Target, human U6 snRNA-associated Sm-like protein LSm3: ADDVDQQQTTNTVEEPLDLIRLSLDERIYVKMRNDRELRGRLHAYDQHLNMILGDVEETVTTIEIDEETYEEIYKSTKRNIPMLFVRGDGVVLVAPPLRVG

Starting minibinder: SRAEEAAFLARMLRLMETEMRKGPPPRMTFLLPADDEDDDDGFVYYDMPIEEVYAASRARYDALQ

The two are predicted to dock like this:
């Protein structure tokens, strides 16, 4: 019971909220379930990862099957959403804004 | 908790006040989970004019005070 519980506690859990906190008023990447990705400015969040994003680019990727070859074709549709409320229960991953360097 | 909700609403209200000053009638889109897994991709969009979102959010915020 010595250091193992301490290591477990320090290795878990808090990184998504810490990352989101650092991204407040900055651009952020949010991956949702079902191949939906969001890139936008983070205006507000809560501990459940509910978020308000601005100037959002939404990318939804679908898979189609070529009728002749039966190969998978990946197609992406992008939309711009000026102001988006996101429920946290659909969020898979958050990441900081992309940086050069 | 009431304090966390109030803080979130306060930021949301300030954001919406700023957007309403910018000109064209802005809307807020809500990306909500769909209950029926046979639907599209498991999400549904719901759009509201920001003025309506603001009024509802203001009322809720005031009720938490």
């Amino acid at each position: 019971a010595d250091d193992v519980d301490q290591q477990q506690t320090t290795n878990t859990v808090e990184e998504p909220l810490d990352l989101i906190r650092l991204s407040l008023d900055e651009r952020i990447y949010v991956k949702m379930r079902n191949d939906r990705e969001l890139r936008g400015r983070l205006h507000a969040y809560d501990q459940h990862l509910n978020m308000i994003l601005g100037d959002v680019e939404e990318t939804v990727t679908t898979i189609e099957i070529d009728e002749e070859t039966y190969e998978e074709i990946y197609k992406s549709t992008k939309r711009n959403i000026p102001m988006l409320f996101v429920r946290g229960d659909g969020v898979v991953l958050v990441a900081p804004p992309l940086r050069v360097g | 908790s009431r304090a966390e909700e109030a803080a979130f609403l306060a930021r949301m209200l300030r954001l919406m006040e700023t957007e309403m000053r910018k000109g064209p009638p802005p809307r807020m889109t809500f990306l909500l989970p769909a209950d029926d897994e046979d639907d599209d991709d498991g999400f549904v969009y719901y759009d509201m004019p920001i003025e309506e979102v603001y009024a509802a959010s203001r009322a809720r915020y005031d009720a938490l005070q």

The structures here are computed rather than measured, so every effect on binding is a prediction.

## Design 1

The binder's helical E4 hydrogen-bonds to target Q47, while its loop residue A34 has no lasting contact. Does binding rise after E4D/A34S?

Result: No, predicted binding stays flat, and the starting design remains the parent. The shorter D4 only grazes target Q47, and S34 brushes target R33. The lost hydrogen bond seems to matter little.

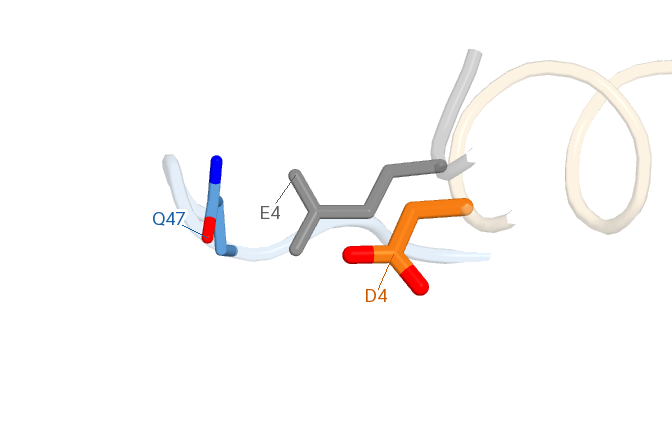
E4D beside target Q47, with the old side chain gray, the new one orange and the target blue. Here and below, any dashes link polar atoms that lie close in one sampled model; the text goes by what most predictions agree on, which may be fewer bonds.

## Design 2

On the binder, L15 touches target H43 and M83, E19 touches M83, P26 has no stable partner, and Y45 hydrogen-bonds to target R36 and E58. Does L15Y/E19Y/P26E/Y45R outperform the parent?

Result: No, it probably underperforms in the prediction and is dropped. Y15 and Y19 hydrogen-bond to target H43 and D55, respectively. R45 forms a salt bridge with target E58 but sits near the positive R36 and R79. These mixed changes identify no single cause.

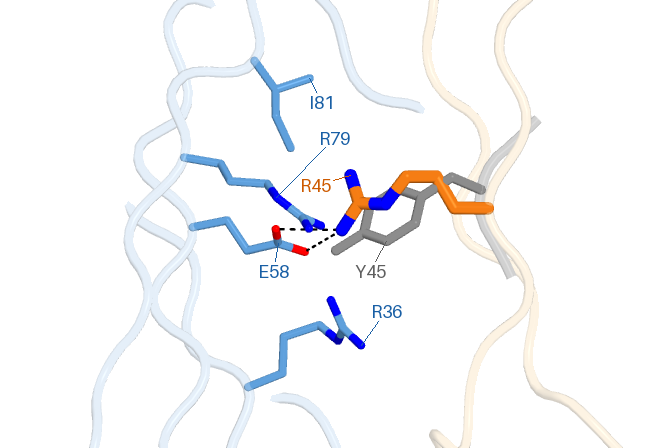
Y45R among target R36, E58, R79 and I81.

## Design 3

Binder E19 rests on target M83, and P33, in the binder's first strand, lies against target R87. What does E19Y/P33K do to target engagement?

Result: Predicted engagement is weaker, so the parent stays. Y19 still meets M83, while K33 lies against target D89 and R33. Repulsion from R33 may contribute, as may binder R11 losing its salt bridge to target D25.

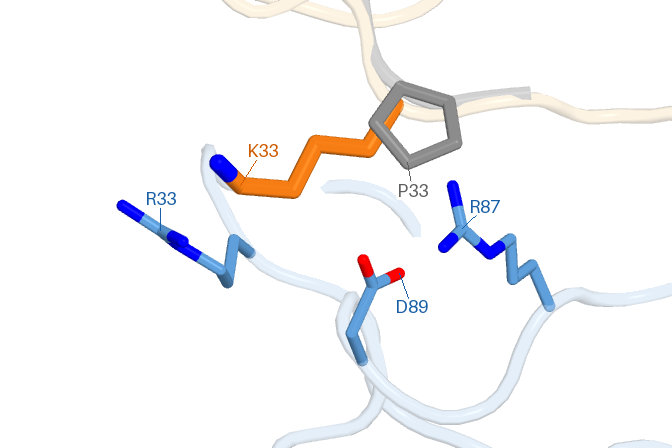
P33K near target R33, R87 and D89.

## Design 4

Binder L15 contacts target H43 and M83. On the binder's strands, F30 meets target F85, and F43 nestles against target M32, R33, R36 and G90. Is the effect of L15Y/F30V/F43Y on affinity positive, negative or null?

Result: Strongly negative in the prediction, and the parent stands. The model finds no reliable placement, so contacts cannot explain the loss. Valine may cover F85 poorly, or the hydroxyl of Y43 may crowd its site.

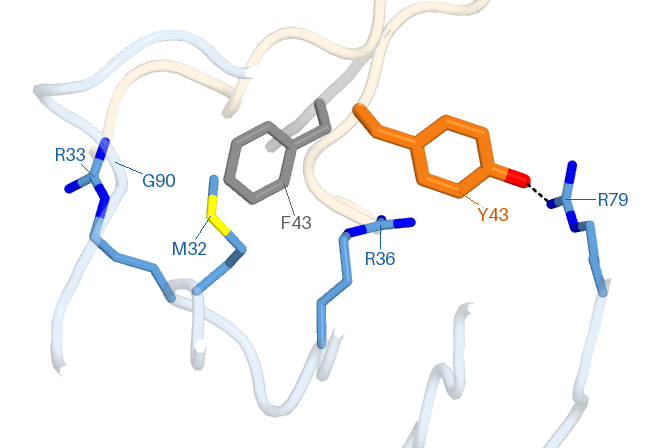
F43Y with target M32, R33, R36, R79 and G90.

## Design 5

Along the binder's first helix, E4 meets target Q47, M12 meets target I52, L15 meets target H43 and M83, and E19 also meets M83. Does binding rise after E4D/M12A/L15Y/E19Y?

Result: Yes, predicted binding rises, and this becomes the parent. D4 hydrogen-bonds to the backbone of Q47. The small A12 hardly reaches I52, but Y15 spreads over H43, I52 and M83, and Y19 lies on M83. Trimming position 12 may make room for the ring at 15, though no replacement is tested alone.

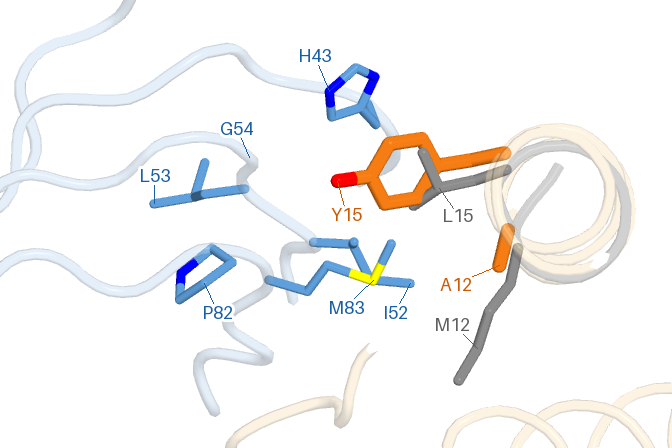
L15Y and M12A near target H43, I52 and M83.

## Design 6

Binder Y15 covers target H43, I52 and M83, and the binder's loop residue D41 pairs with target R36. Does Y15L/D41G bind better than the parent?

Result: No, it is predicted to bind less well and is set aside. L15 does not reach I52. G41 keeps a backbone hydrogen bond to target N34 but cannot form the salt bridge. Reduced packing, the missing charge or a looser loop could each contribute.

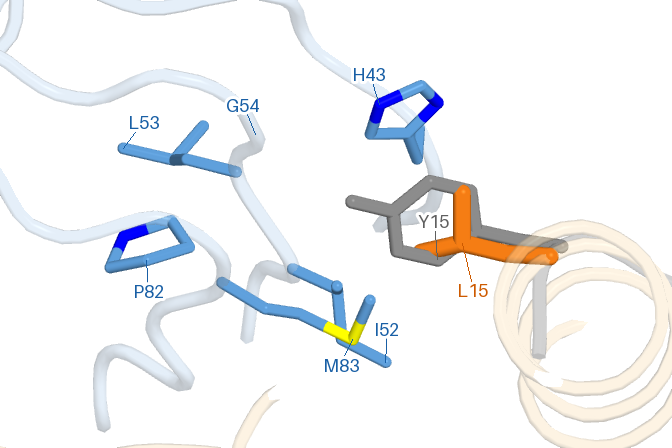
Y15L near target H43, I52 and M83.

## Design 7

In the binder's first strand, T29 touches target I81 and L84 and pairs backbones with M83 and F85, while L32 and P33 lean on target R87. Binder G42 skims target N34. What follows for engagement from T29I/L32H/P33V/G42Y?

Result: Much weaker engagement is predicted, and the parent is kept. No dependable bound arrangement emerges to show why. Changing so much of the pairing strand, or putting a ring in place of a loop glycine, may distort the binding edge.

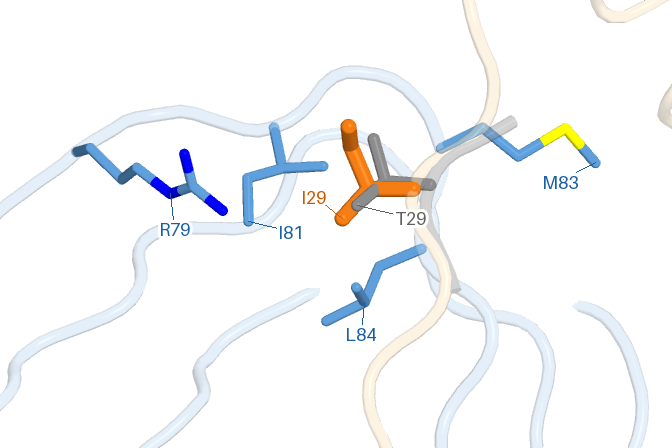
T29I with target R79, I81, M83 and L84.

## Design 8

Binder A34 has no regular partner, and Y45, on the binder's second strand, hydrogen-bonds to target R36 and E58. Is the effect of A34S/Y45R on affinity positive, negative or null?

Result: Slightly negative, as modelled, so the parent stays. S34 makes a backbone hydrogen bond to target R33. R45 pairs with E58, but nearby target R36 and R79 may offset the attraction. Binder D41 also loses its salt bridge to R36.

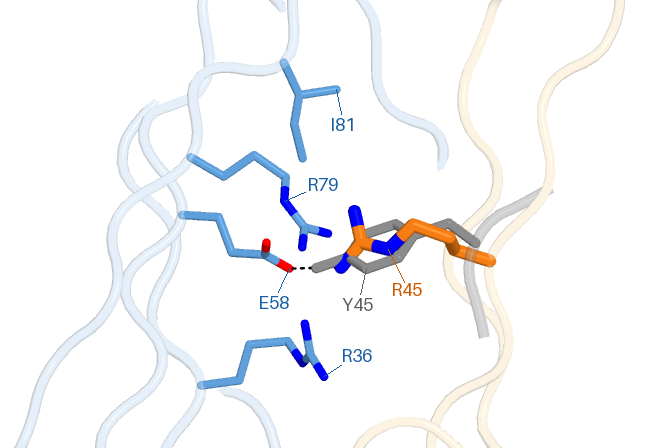
Y45R beside target R36, E58, R79 and I81.

## Design 9

Binder Y45 still bonds to target R36 and E58, and I50, on the binder's second helix, touches target M83. Does binding rise after Y45R/I50L?

Result: No, computed binding stays about level, and the parent is unchanged. The similarly hydrophobic L50 preserves the M83 contact. R45 again meets both E58 and the target's arginines, which suggests a roughly even trade.

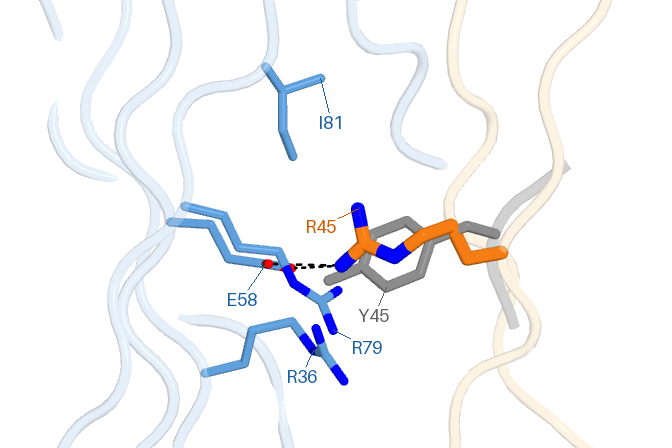
Y45R facing target R36, E58, R79 and I81.

## Design 10

Binder T18, on the first helix, makes no sustained contact, whereas Y45 bonds to target R36 and E58. Does T18I/Y45R outperform the parent?

Result: Yes, slightly, in the prediction, and it becomes the parent. I18 stays off the target, and R45 sits among the same mixed charges. Binder Y15 trades its packing on target I52 and M83 for a hydrogen bond to target D25, Y19 bonds to target H43, and binder M16 reaches M83. Since earlier designs with Y45R show no gain, I18 may help indirectly through the helix.

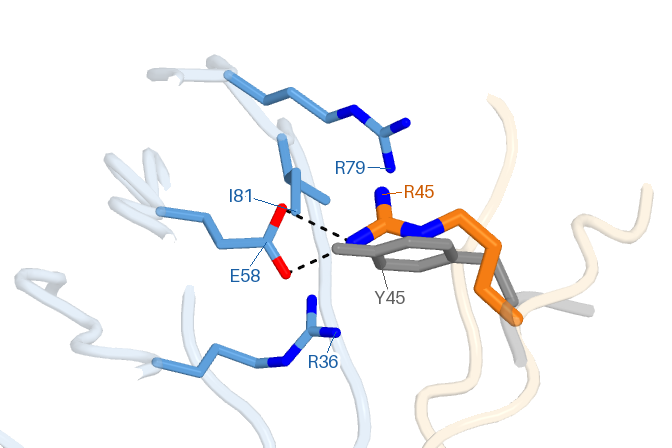
Y45R with target R36, E58, R79 and I81.

## Design 11

In the binder's loops, P26 rests on target P82 and A34 just reaches target R33. What does P26E/A34S mean for engagement?

Result: Little change is predicted, and the parent holds. E26 keeps the P82 contact and S34 gains a backbone hydrogen bond to R33, while binder D41 loses its salt bridge to target R36. Proline appears dispensable at position 26.

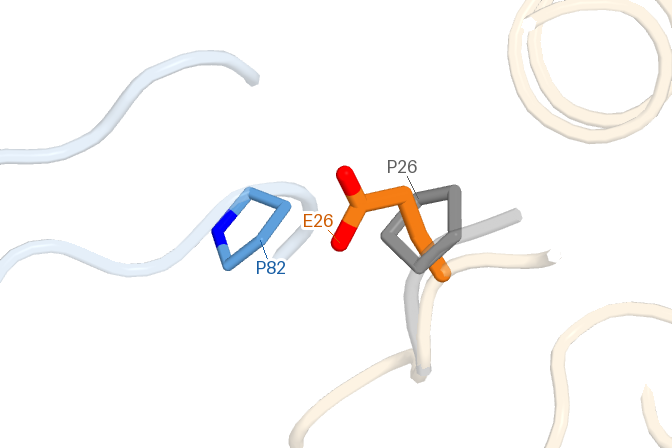
P26E beside target P82.

## Design 12

Binder Y19 lies on target M83 and hydrogen-bonds to H43 and the P82 backbone. Binder R45 pairs with target E58. Is the effect of Y19E/R45Y on affinity positive, negative or null?

Result: About null, as computed, so the parent is retained. E19 still touches M83, Y45 recovers hydrogen bonds to target R36 and E58, and binder Y15 returns to target I52 and M83. Both positions seem tolerant, although opposing effects could cancel.

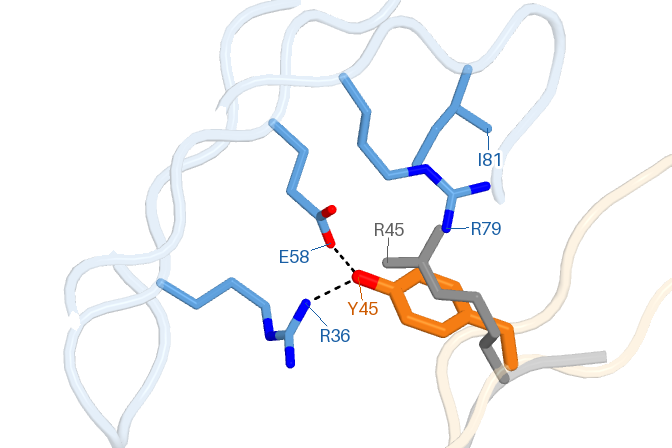
R45Y among target R36, E58, R79 and I81.

## Design 13

Binder R11 forms a salt bridge with target D25, Y15 contacts target D25 and H43, and Y19 contacts target H43 and M83. Binder F43 sits against target M32, R33, R36 and G90. Does binding rise after R11S/Y15L/Y19F/F43V?

Result: No, predicted binding falls sharply, and the parent stays. The binder shifts: S11 bonds to target D46 and H48, L15 moves toward target A44 and Y45, and F19 reaches target I52. V43 scarcely touches its site. Losing polar groups may let the helix slide, and valine is probably too small to replace the ring.

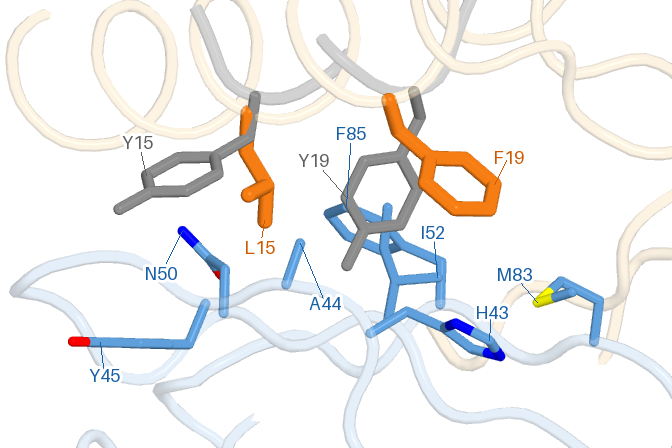
Y15L and Y19F near target H43, A44, Y45, I52 and M83, with the old binder laid onto the new pose.

## Design 14

In the loop between the binder's strands, A34 brushes target R33, while D36 and D40 have no persistent contacts. Does A34S/D36S/D40P outperform the parent?

Result: Yes, it is predicted to bind better and becomes the parent. S34 makes a backbone hydrogen bond to R33, and binder D35 gains a salt bridge to it, though S36 and P40 remain off the target. Earlier designs with A34S show no gain, so the other replacements may help by stiffening the loop and easing its crowded negative charge.

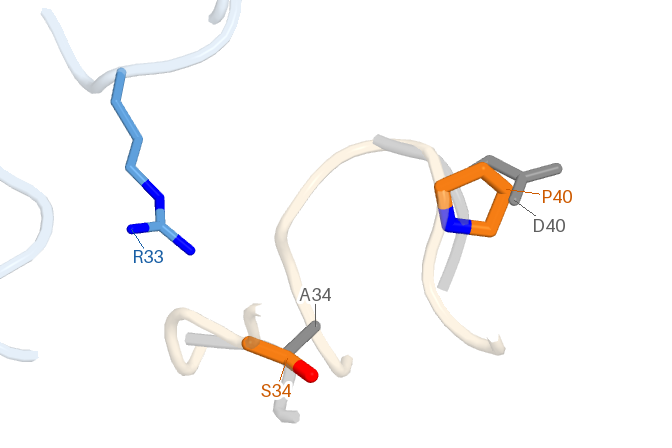
A34S and D40P with target R33.

## Design 15

Binder R11 touches target L24, D25 and the H43 backbone. Binder L31 lies on target R36 and V86, and binder F43 on target M32, R33 and R36. What is the consequence of R11F/L31W/F43D for engagement?

Result: Predicted engagement is far weaker, and the parent is kept. The binder shifts, taking F11 toward target Y45 and I52. W31 keeps its backbone bond to target F85, but D43 has no lasting contact. Losing R11 and F43 plausibly removes anchors, though the bulky W31 may share the blame.

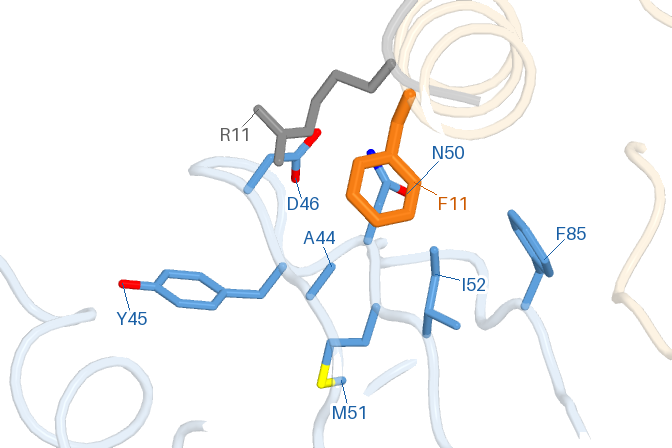
R11F near target A44, Y45, D46 and I52, with the old binder laid onto the new pose.

## What the target favors

Design 14 is the best overall, with far better predicted binding than the start. It carries E4D/M12A/L15Y/T18I/E19Y/A34S/D36S/D40P/Y45R.

Final sequence: SRADEAAFLARALRYMEIYMRKGPPPRMTFLLPSDSEDDPDGFVRYDMPIEEVYAASRARYDALQ

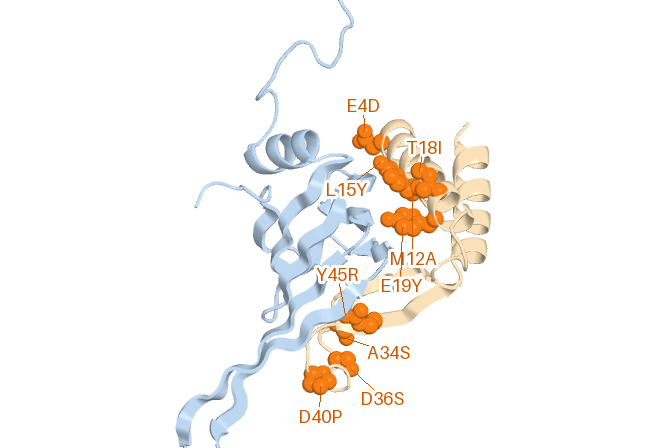
The final complex, with the target pale blue, the binder pale orange and side chains that differ from the start as orange spheres.

The predictions favor a binder strand whose T29 and L31 pair backbones with target M83 and F85, flanked by hydrophobic side chains: binder F30 on target F85, F8 on target A44, Y45 and I52, and F43 on target M32, R33 and R36.

On the binder's helix, they favor R11 pairing with target D25, and a small residue at 12 alongside Y15 near target H43. In the loop, they favor acidic D35 and D41 facing target R33 and R36. Binder positions 19, 26, 45 and 50 appear more forgiving.

The models discourage a positive charge at binder position 33, wholesale changes to the pairing strand, and removal of R11 or F43. Every design replacing F43 fares far worse, although always in company with other replacements.